Student: The target is RclR, an RCS-specific HTH-type transcriptional activator from Eubacteriales, and the binder is a nanobody, numbered sequentially along its chain.

Target sequence: MLLAETETIRSQNIETNGVDIERVKTMMQYIHEHYMERLTLGSIANAANISNRECARCFQRCIGISPVNYLNDYRVRMAAQMLLQTSDSVLTISENCGFSSSSYFARVFHDAMNCTPKEYRRDH

Starting nanobody: QLQLVESGGGLVQAGGSMRLSCAASRNIVFYALGWHRQAPGKQRELVAKIGSDTTTYADSVKGRFTISRDNTKNTVYLQMNSLKVEDTAVYYCAATPFLTLHQYWGQGTQVTVSS

The two are predicted to dock like this:
Amino acid sequence: MLLAETETIRSQNIETNGVDIERVKTMMQYIHEHYMERLTLGSIANAANISNRECARCFQRCIGISPVNYLNDYRVRMAAQMLLQTSDSVLTISENCGFSSSSYFARVFHDAMNCTPKEYRRDH
Amino acid sequence: QLQLVESGGGLVQAGGSMRLSCAASRNIVFYALGWHRQAPGKQRELVAKIGSDTTTYADSVKGRFTISRDNTKNTVYLQMNSLKVEDTAVYYCAATPFLTLHQYWGQGTQVTVSS
Repeated sequence: MLLAETETIRSQNIETNGVDIERVKTMMQYIHEHYMERLTLGSIANAANISNRECARCFQRCIGISPVNYLNDYRVRMAAQMLLQTSDSVLTISENCGFSSSSYFARVFHDAMNCTPKEYRRDH
Repeated sequence: QLQLVESGGGLVQAGGSMRLSCAASRNIVFYALGWHRQAPGKQRELVAKIGSDTTTYADSVKGRFTISRDNTKNTVYLQMNSLKVEDTAVYYCAATPFLTLHQYWGQGTQVTVSS
């Protein structure tokens, strides 16, 4: 009796946290597989069959950052690898990581890395 | 914002053991966690890191230190055995959401190993 009640309480808590966790896992996997494409908050949310608002809330509850910031951090991480592993131009790398403009890429990269993409490649 | 608080440091004799704990202010399921240390006059170095299924250790501590995590308590541990004077340092807990660049740090806890 007591073990059954304990299991039920833990199961309910795990399921509540588990739903958020499973949704965020699904949306993160979608971002990792599609970061190089044009993504919207809507396409990320649709990966977990939830609204844009709930997508943002899930990310905030589970990770403490927005879905757009998560995407940008992931794209910068991929760009940093490309800067070191290839001789591709900064413009080409920006486009291959899904950034809509090279000026936006440069700003996001600098905010995350505290240096420019060119400086990053030089100082690796 | 994730906050990390280390505990368990102090003074220990060489050859002794010590366990460090790091409590997180939110669920750590999506975080890689680790311990770094900084000895006086030296650069901060990675000691141990734990992901979801993987662990990594610095060569200098392999076989002596064990990192573990308890996601239900939002806590990461460092079990340190066979301590040496060279292990004397401030030990810092660090956390990074998986596959991001956003790193969080604790305040550090002093570990002093006397001969």

How does this design sit on the target?

Tutor: The structures and outcomes here all come from computation, and none is measured. In the binder's CDR1, F30 lies against a largely hydrophobic patch formed by target I21, V24, K25, M28, C62 and I63. Binder V29 touches target I21, while binder R26 and Y31 hydrogen-bond to the target backbone at Q60 and I63, respectively.

In CDR3, P97 rests on target I63, and the backbone of F98 hydrogen-bonds to target Y70. Binder L99, T100 and L101 cover a helical surface that includes target H32, Y70, D73, Y74 and R77.

Student: With this as the parent sequence, is there any binding penalty from the binder mutation F30→L?

Tutor: None is predicted, and no bonus either, so F30 stays. Leucine keeps the contacts with target I21, V24, K25, M28 and I63, losing only C62. The patch apparently does not require an aromatic ring.

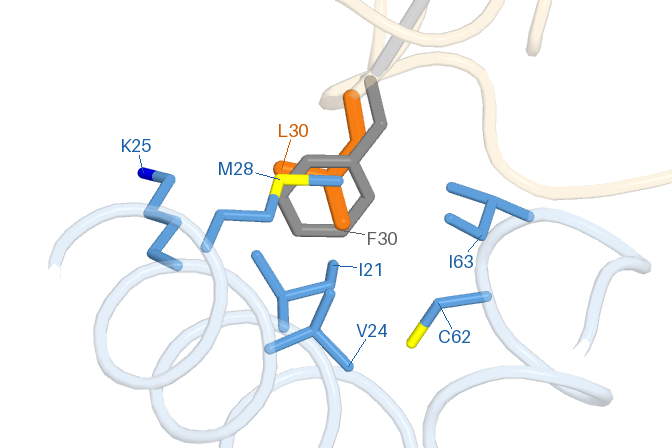
Binder F30→L, with the old side chain in gray, the new one in orange, and target I21, V24, K25, M28, C62 and I63 in blue. In every panel, a dashed line is a polar contact in that particular model; only those that persist from model to model count as bonds in the text.

Student: Is T100→E a favorable change for binding?

Tutor: No, it is predicted to be unfavorable. Threonine sits against target Y70 and D73, whereas the glutamate variant has no reliable placement. A longer, negatively charged side chain may be repelled by D73.

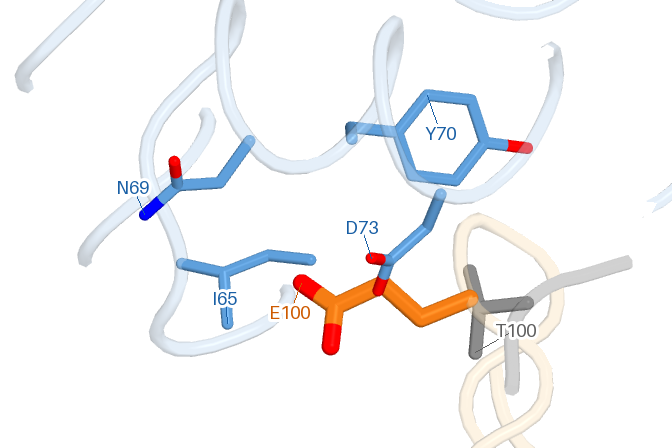
The T100→E variant laid onto the earlier pose, near target I65, N69, Y70 and D73.

Student: Is the L99→Y variant predicted to strengthen or weaken binding?

Tutor: Neither; predicted binding stays about the same, and L99 remains. Tyrosine meets target H32 and Y74 as leucine does. The backbone hydrogen bond from binder F98 to target Y70 disappears, without an evident net cost.

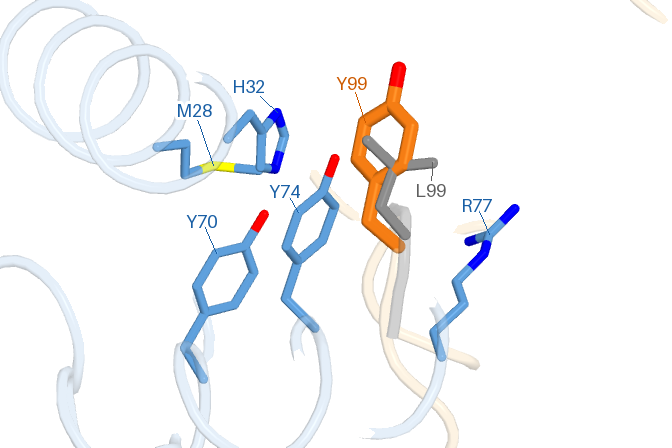
L99→Y beside target M28, H32, Y70, Y74 and R77.

Student: What impact does T100→I have on binding strength?

Tutor: Computed binding strength decreases. Threonine's fit against target Y70 and D73 gives way to an uncertain pose. Isoleucine is also branched, but adds bulk and lacks the hydroxyl, which probably suits the neighboring aspartate poorly.

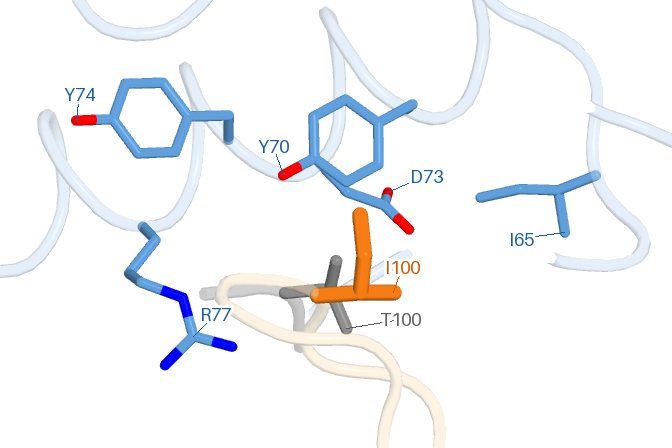
T100→I among target I65, Y70, D73, Y74 and R77.

Student: Does the L101→Q variant lose or gain affinity relative to the parent sequence?

Tutor: It loses predicted affinity. Leucine nestles against target V76, R77 and M113, while the variant has no dependable pose. A polar amide is plausibly a poor match for valine, methionine and the hydrocarbon stretch of arginine.

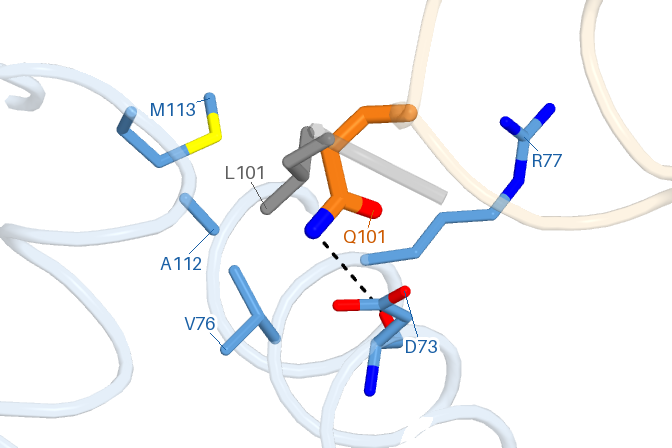
L101→Q with target D73, V76, R77, A112 and M113.

Student: What is the expected binding outcome of F30→W?

Tutor: Likely impaired relative to the parent sequence. Phenylalanine fits the patch around target V24, M28 and I63, but with tryptophan the binder cannot be placed confidently. The double ring may be too large for that space.

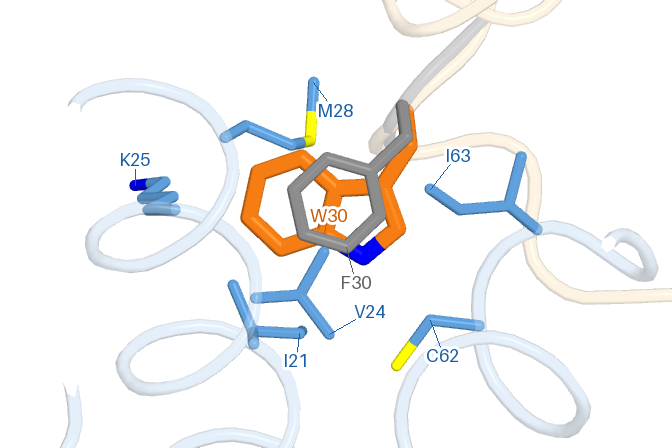
The F30→W variant superimposed on the earlier pose, with target I21, V24, M28 and I63.

Student: Any binding penalty from F98→Y?

Tutor: None in the prediction, and no benefit, so F98 stays. Both residues hydrogen-bond to target Y70 through their backbone, which may be why an extra hydroxyl on the ring matters little.

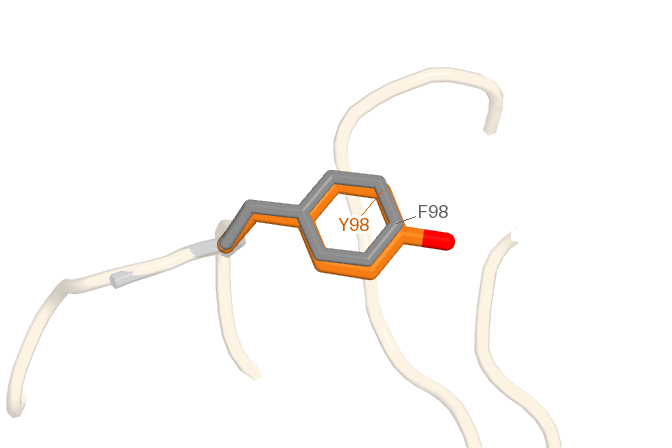
F98→Y, with no target residue near enough to be drawn.

Student: Would L99→P be favorable for binding?

Tutor: No, the prediction is unfavorable. Leucine contacts target H32 and Y74, and the proline variant finds no convincing pose. Proline restricts the backbone and removes its amide hydrogen, so it may distort this part of CDR3.

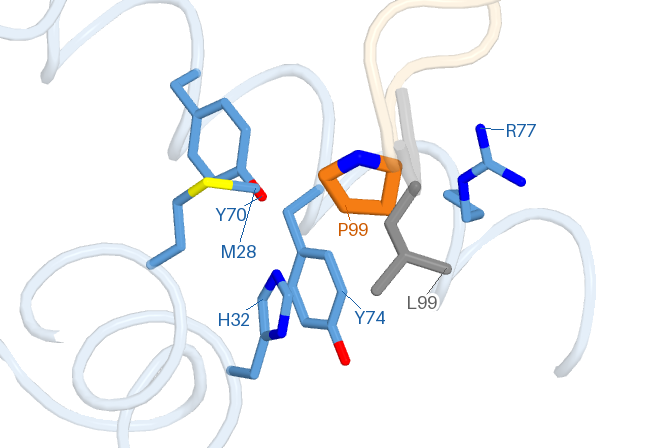
L99→P near target M28, H32, Y70, Y74 and R77.

Student: Should F30→S strengthen or weaken binding?

Tutor: It is predicted to weaken it, and the binder's placement becomes uncertain. Small, polar serine probably cannot cover target I21, V24, M28 and I63 as phenylalanine or leucine does.

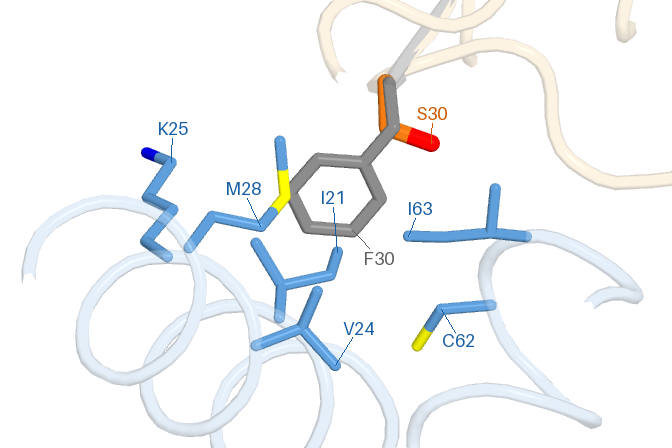
The F30→S variant laid onto the earlier pose, facing target I21, V24, M28 and I63.

Student: How does T100→S affect binding strength?

Tutor: Predicted binding strength increases, and S100 enters the parent sequence. Serine still lies against target Y70, and it hydrogen-bonds to target D73, which threonine only touches. Binder L101 also gains contact with that aspartate. Dropping the methyl group may let the hydroxyl turn toward the carboxylate.

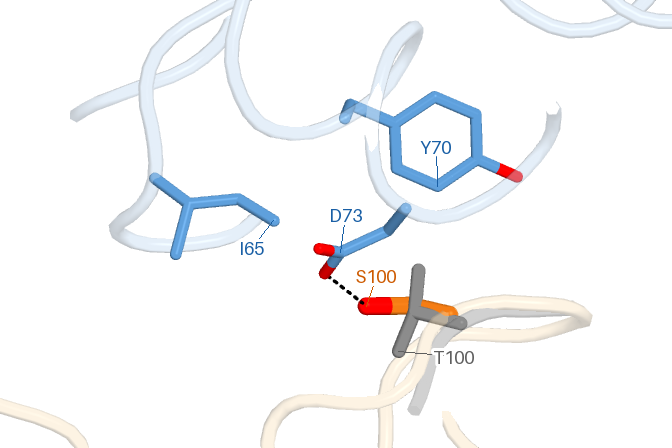
T100→S beside target I65, Y70 and D73.

Student: Against that parent sequence, does V29→G lose or gain affinity?

Tutor: It is expected to lose affinity, so V29 stays. Valine leans on target I21, whereas glycine makes no consistent target contact. The cost could come from the missing hydrophobic contact or from a looser CDR1.

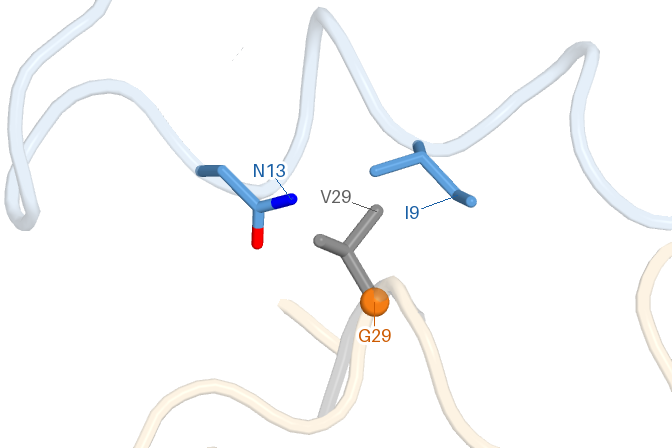
V29→G with the old binder laid onto the new pose, showing target I9 and N13.

Student: What binding outcome is expected for P97→Y?

Tutor: Likely severely impaired relative to the parent sequence. Proline rests on target I63, and the tyrosine variant has no trustworthy pose. The large ring may crowd the interface, or CDR3 may need proline's rigidity; this variant cannot separate the two.

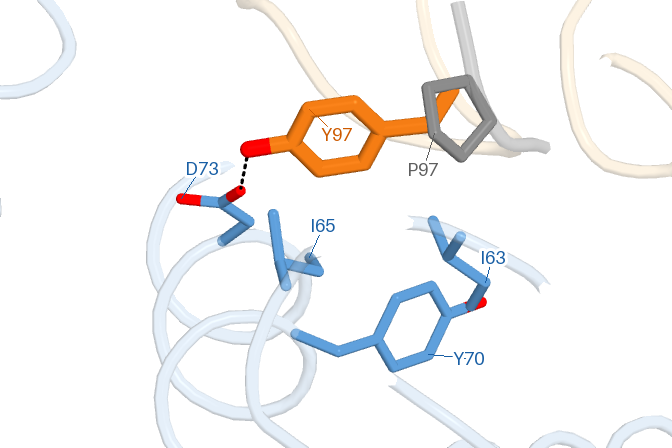
P97→Y with target I63, I65, Y70 and D73.

Student: Does S100→G carry a binding penalty?

Tutor: Yes, a large predicted penalty. Glycine removes the side chain of a residue that touches target Y70 and hydrogen-bonds to target D73, and the pose becomes unreliable. Taken with glutamate, isoleucine and threonine, this suggests that the position needs both small size and a hydroxyl.

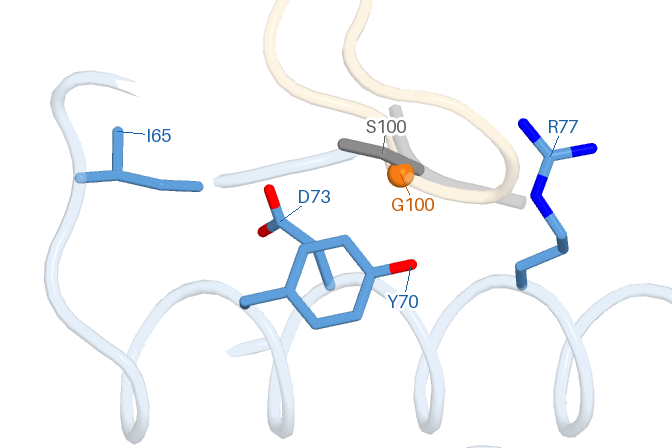
S100→G near target I65, Y70, D73 and R77.

Student: Is L99→G a favorable mutation for binding?

Tutor: Yes, it is predicted to be favorable, and G99 joins S100 in the parent sequence. Leucine at this stage presses against target H32, Y74 and R77, while glycine only grazes those residues and target Y70 and D73. The contacts do not explain the gain. Perhaps a flexible backbone helps CDR3 settle, which would also fit proline's poor showing here.

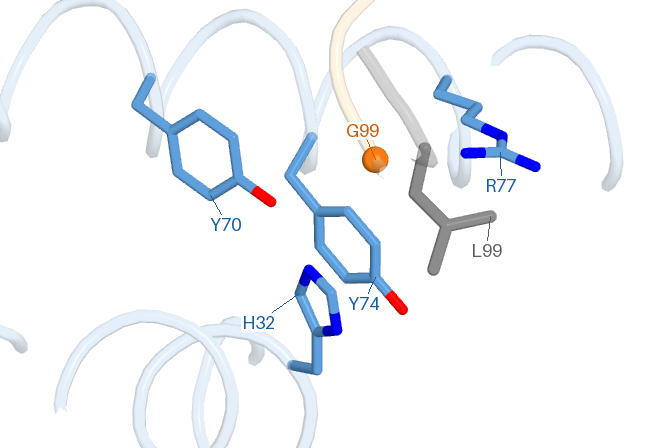
L99→G beside target H32, Y70, Y74 and R77.

Student: With G99 and S100 in place, is F30→L predicted to strengthen or weaken binding?

Tutor: It is predicted to strengthen it greatly, and L30 is carried forward. Both side chains contact target I21, V24, K25 and M28, but here leucine trades phenylalanine's contact with target C62 for one with I63. Binder N27 gains contact with target I21, and binder Y31 loses its hydrogen bond to the backbone of target I63.

These modest shifts do not fully account for so large a gain. The same mutation is neutral in the starting design, so its value seems to depend on the altered CDR3.

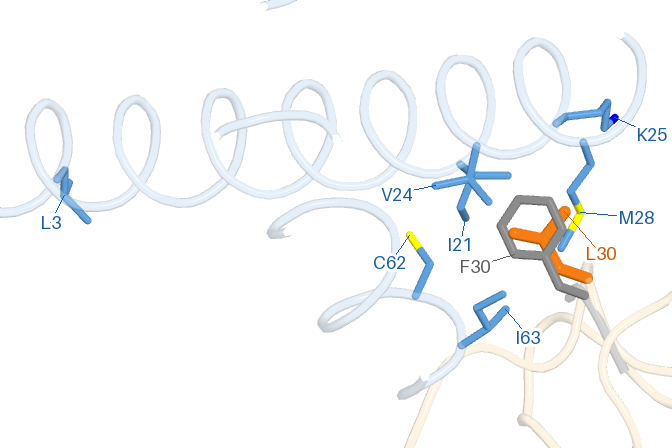
F30→L among target I21, V24, K25, M28, C62 and I63.

Student: What does G99→Y do to binding strength?

Tutor: Modelled binding strength decreases sharply, so G99 stays. Tyrosine settles against target H32 and Y74, which glycine only brushes, so closer contact alone is no guide. Tyrosine matches leucine in the starting design and glycine later outperforms leucine, suggesting that either bulky residue hinders the arrangement glycine allows.

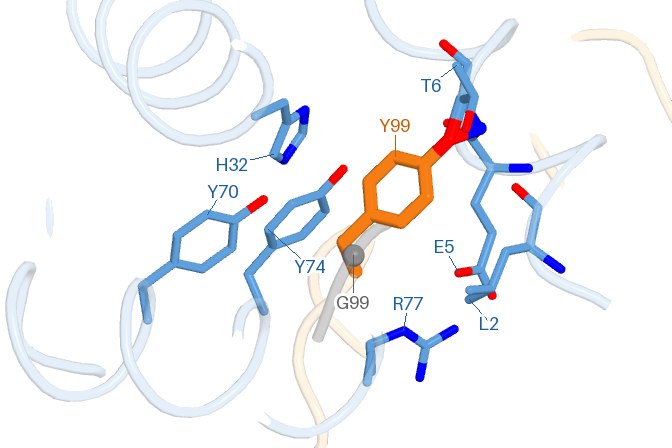
G99→Y with nearby target residues including H32, Y70, Y74 and R77.

Student: Which design comes out best overall?

Tutor: The variant F30→L + L99→G + T100→S, whose predicted binding is far better than the starting design's and whose interface is modelled with confidence.

Final sequence: QLQLVESGGGLVQAGGSMRLSCAASRNIVLYALGWHRQAPGKQRELVAKIGSDTTTYADSVKGRFTISRDNTKNTVYLQMNSLKVEDTAVYYCAATPFGSLHQYWGQGTQVTVSS

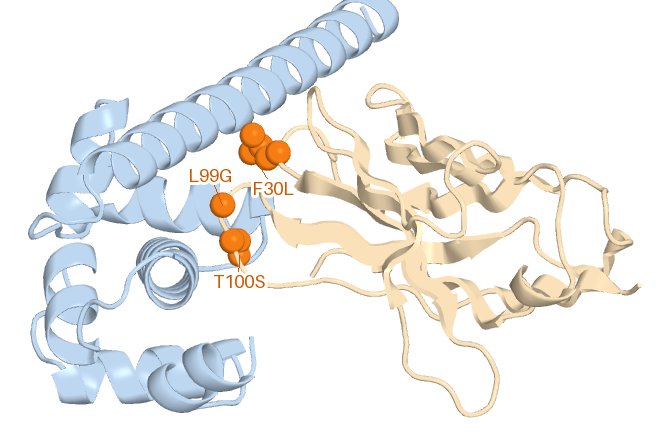
The whole final complex, with the target in pale blue, the binder in pale orange and the side chains that differ from the start as orange spheres.

Student: What does this target want from a binder?

Tutor: The predictions favor two hydrophobic anchors. One is binder position 30, where leucine covers target I21, V24, K25, M28 and I63. The other is binder L101, against target V76 and R77. They also favor a small hydroxyl side chain at binder position 100 to hydrogen-bond with target D73, alongside glycine at binder 99 and proline at binder 97.

Backbone hydrogen bonds complete the final modelled interface. Binder R26, Y31 and Y104 reach the target backbone at Q60, C62 and I63, respectively. The backbones of binder L101 and H102 engage target D73, and that of binder F98, where tyrosine is also tolerated, engages target Y70.

On the binder, the predictions argue against tryptophan or serine at 30, tyrosine at 97, proline or a return to bulky residues at 99, glutamate, isoleucine or glycine at 100, and glutamine at 101. They also prefer valine to glycine at 29, although V29 is not among the final contacts.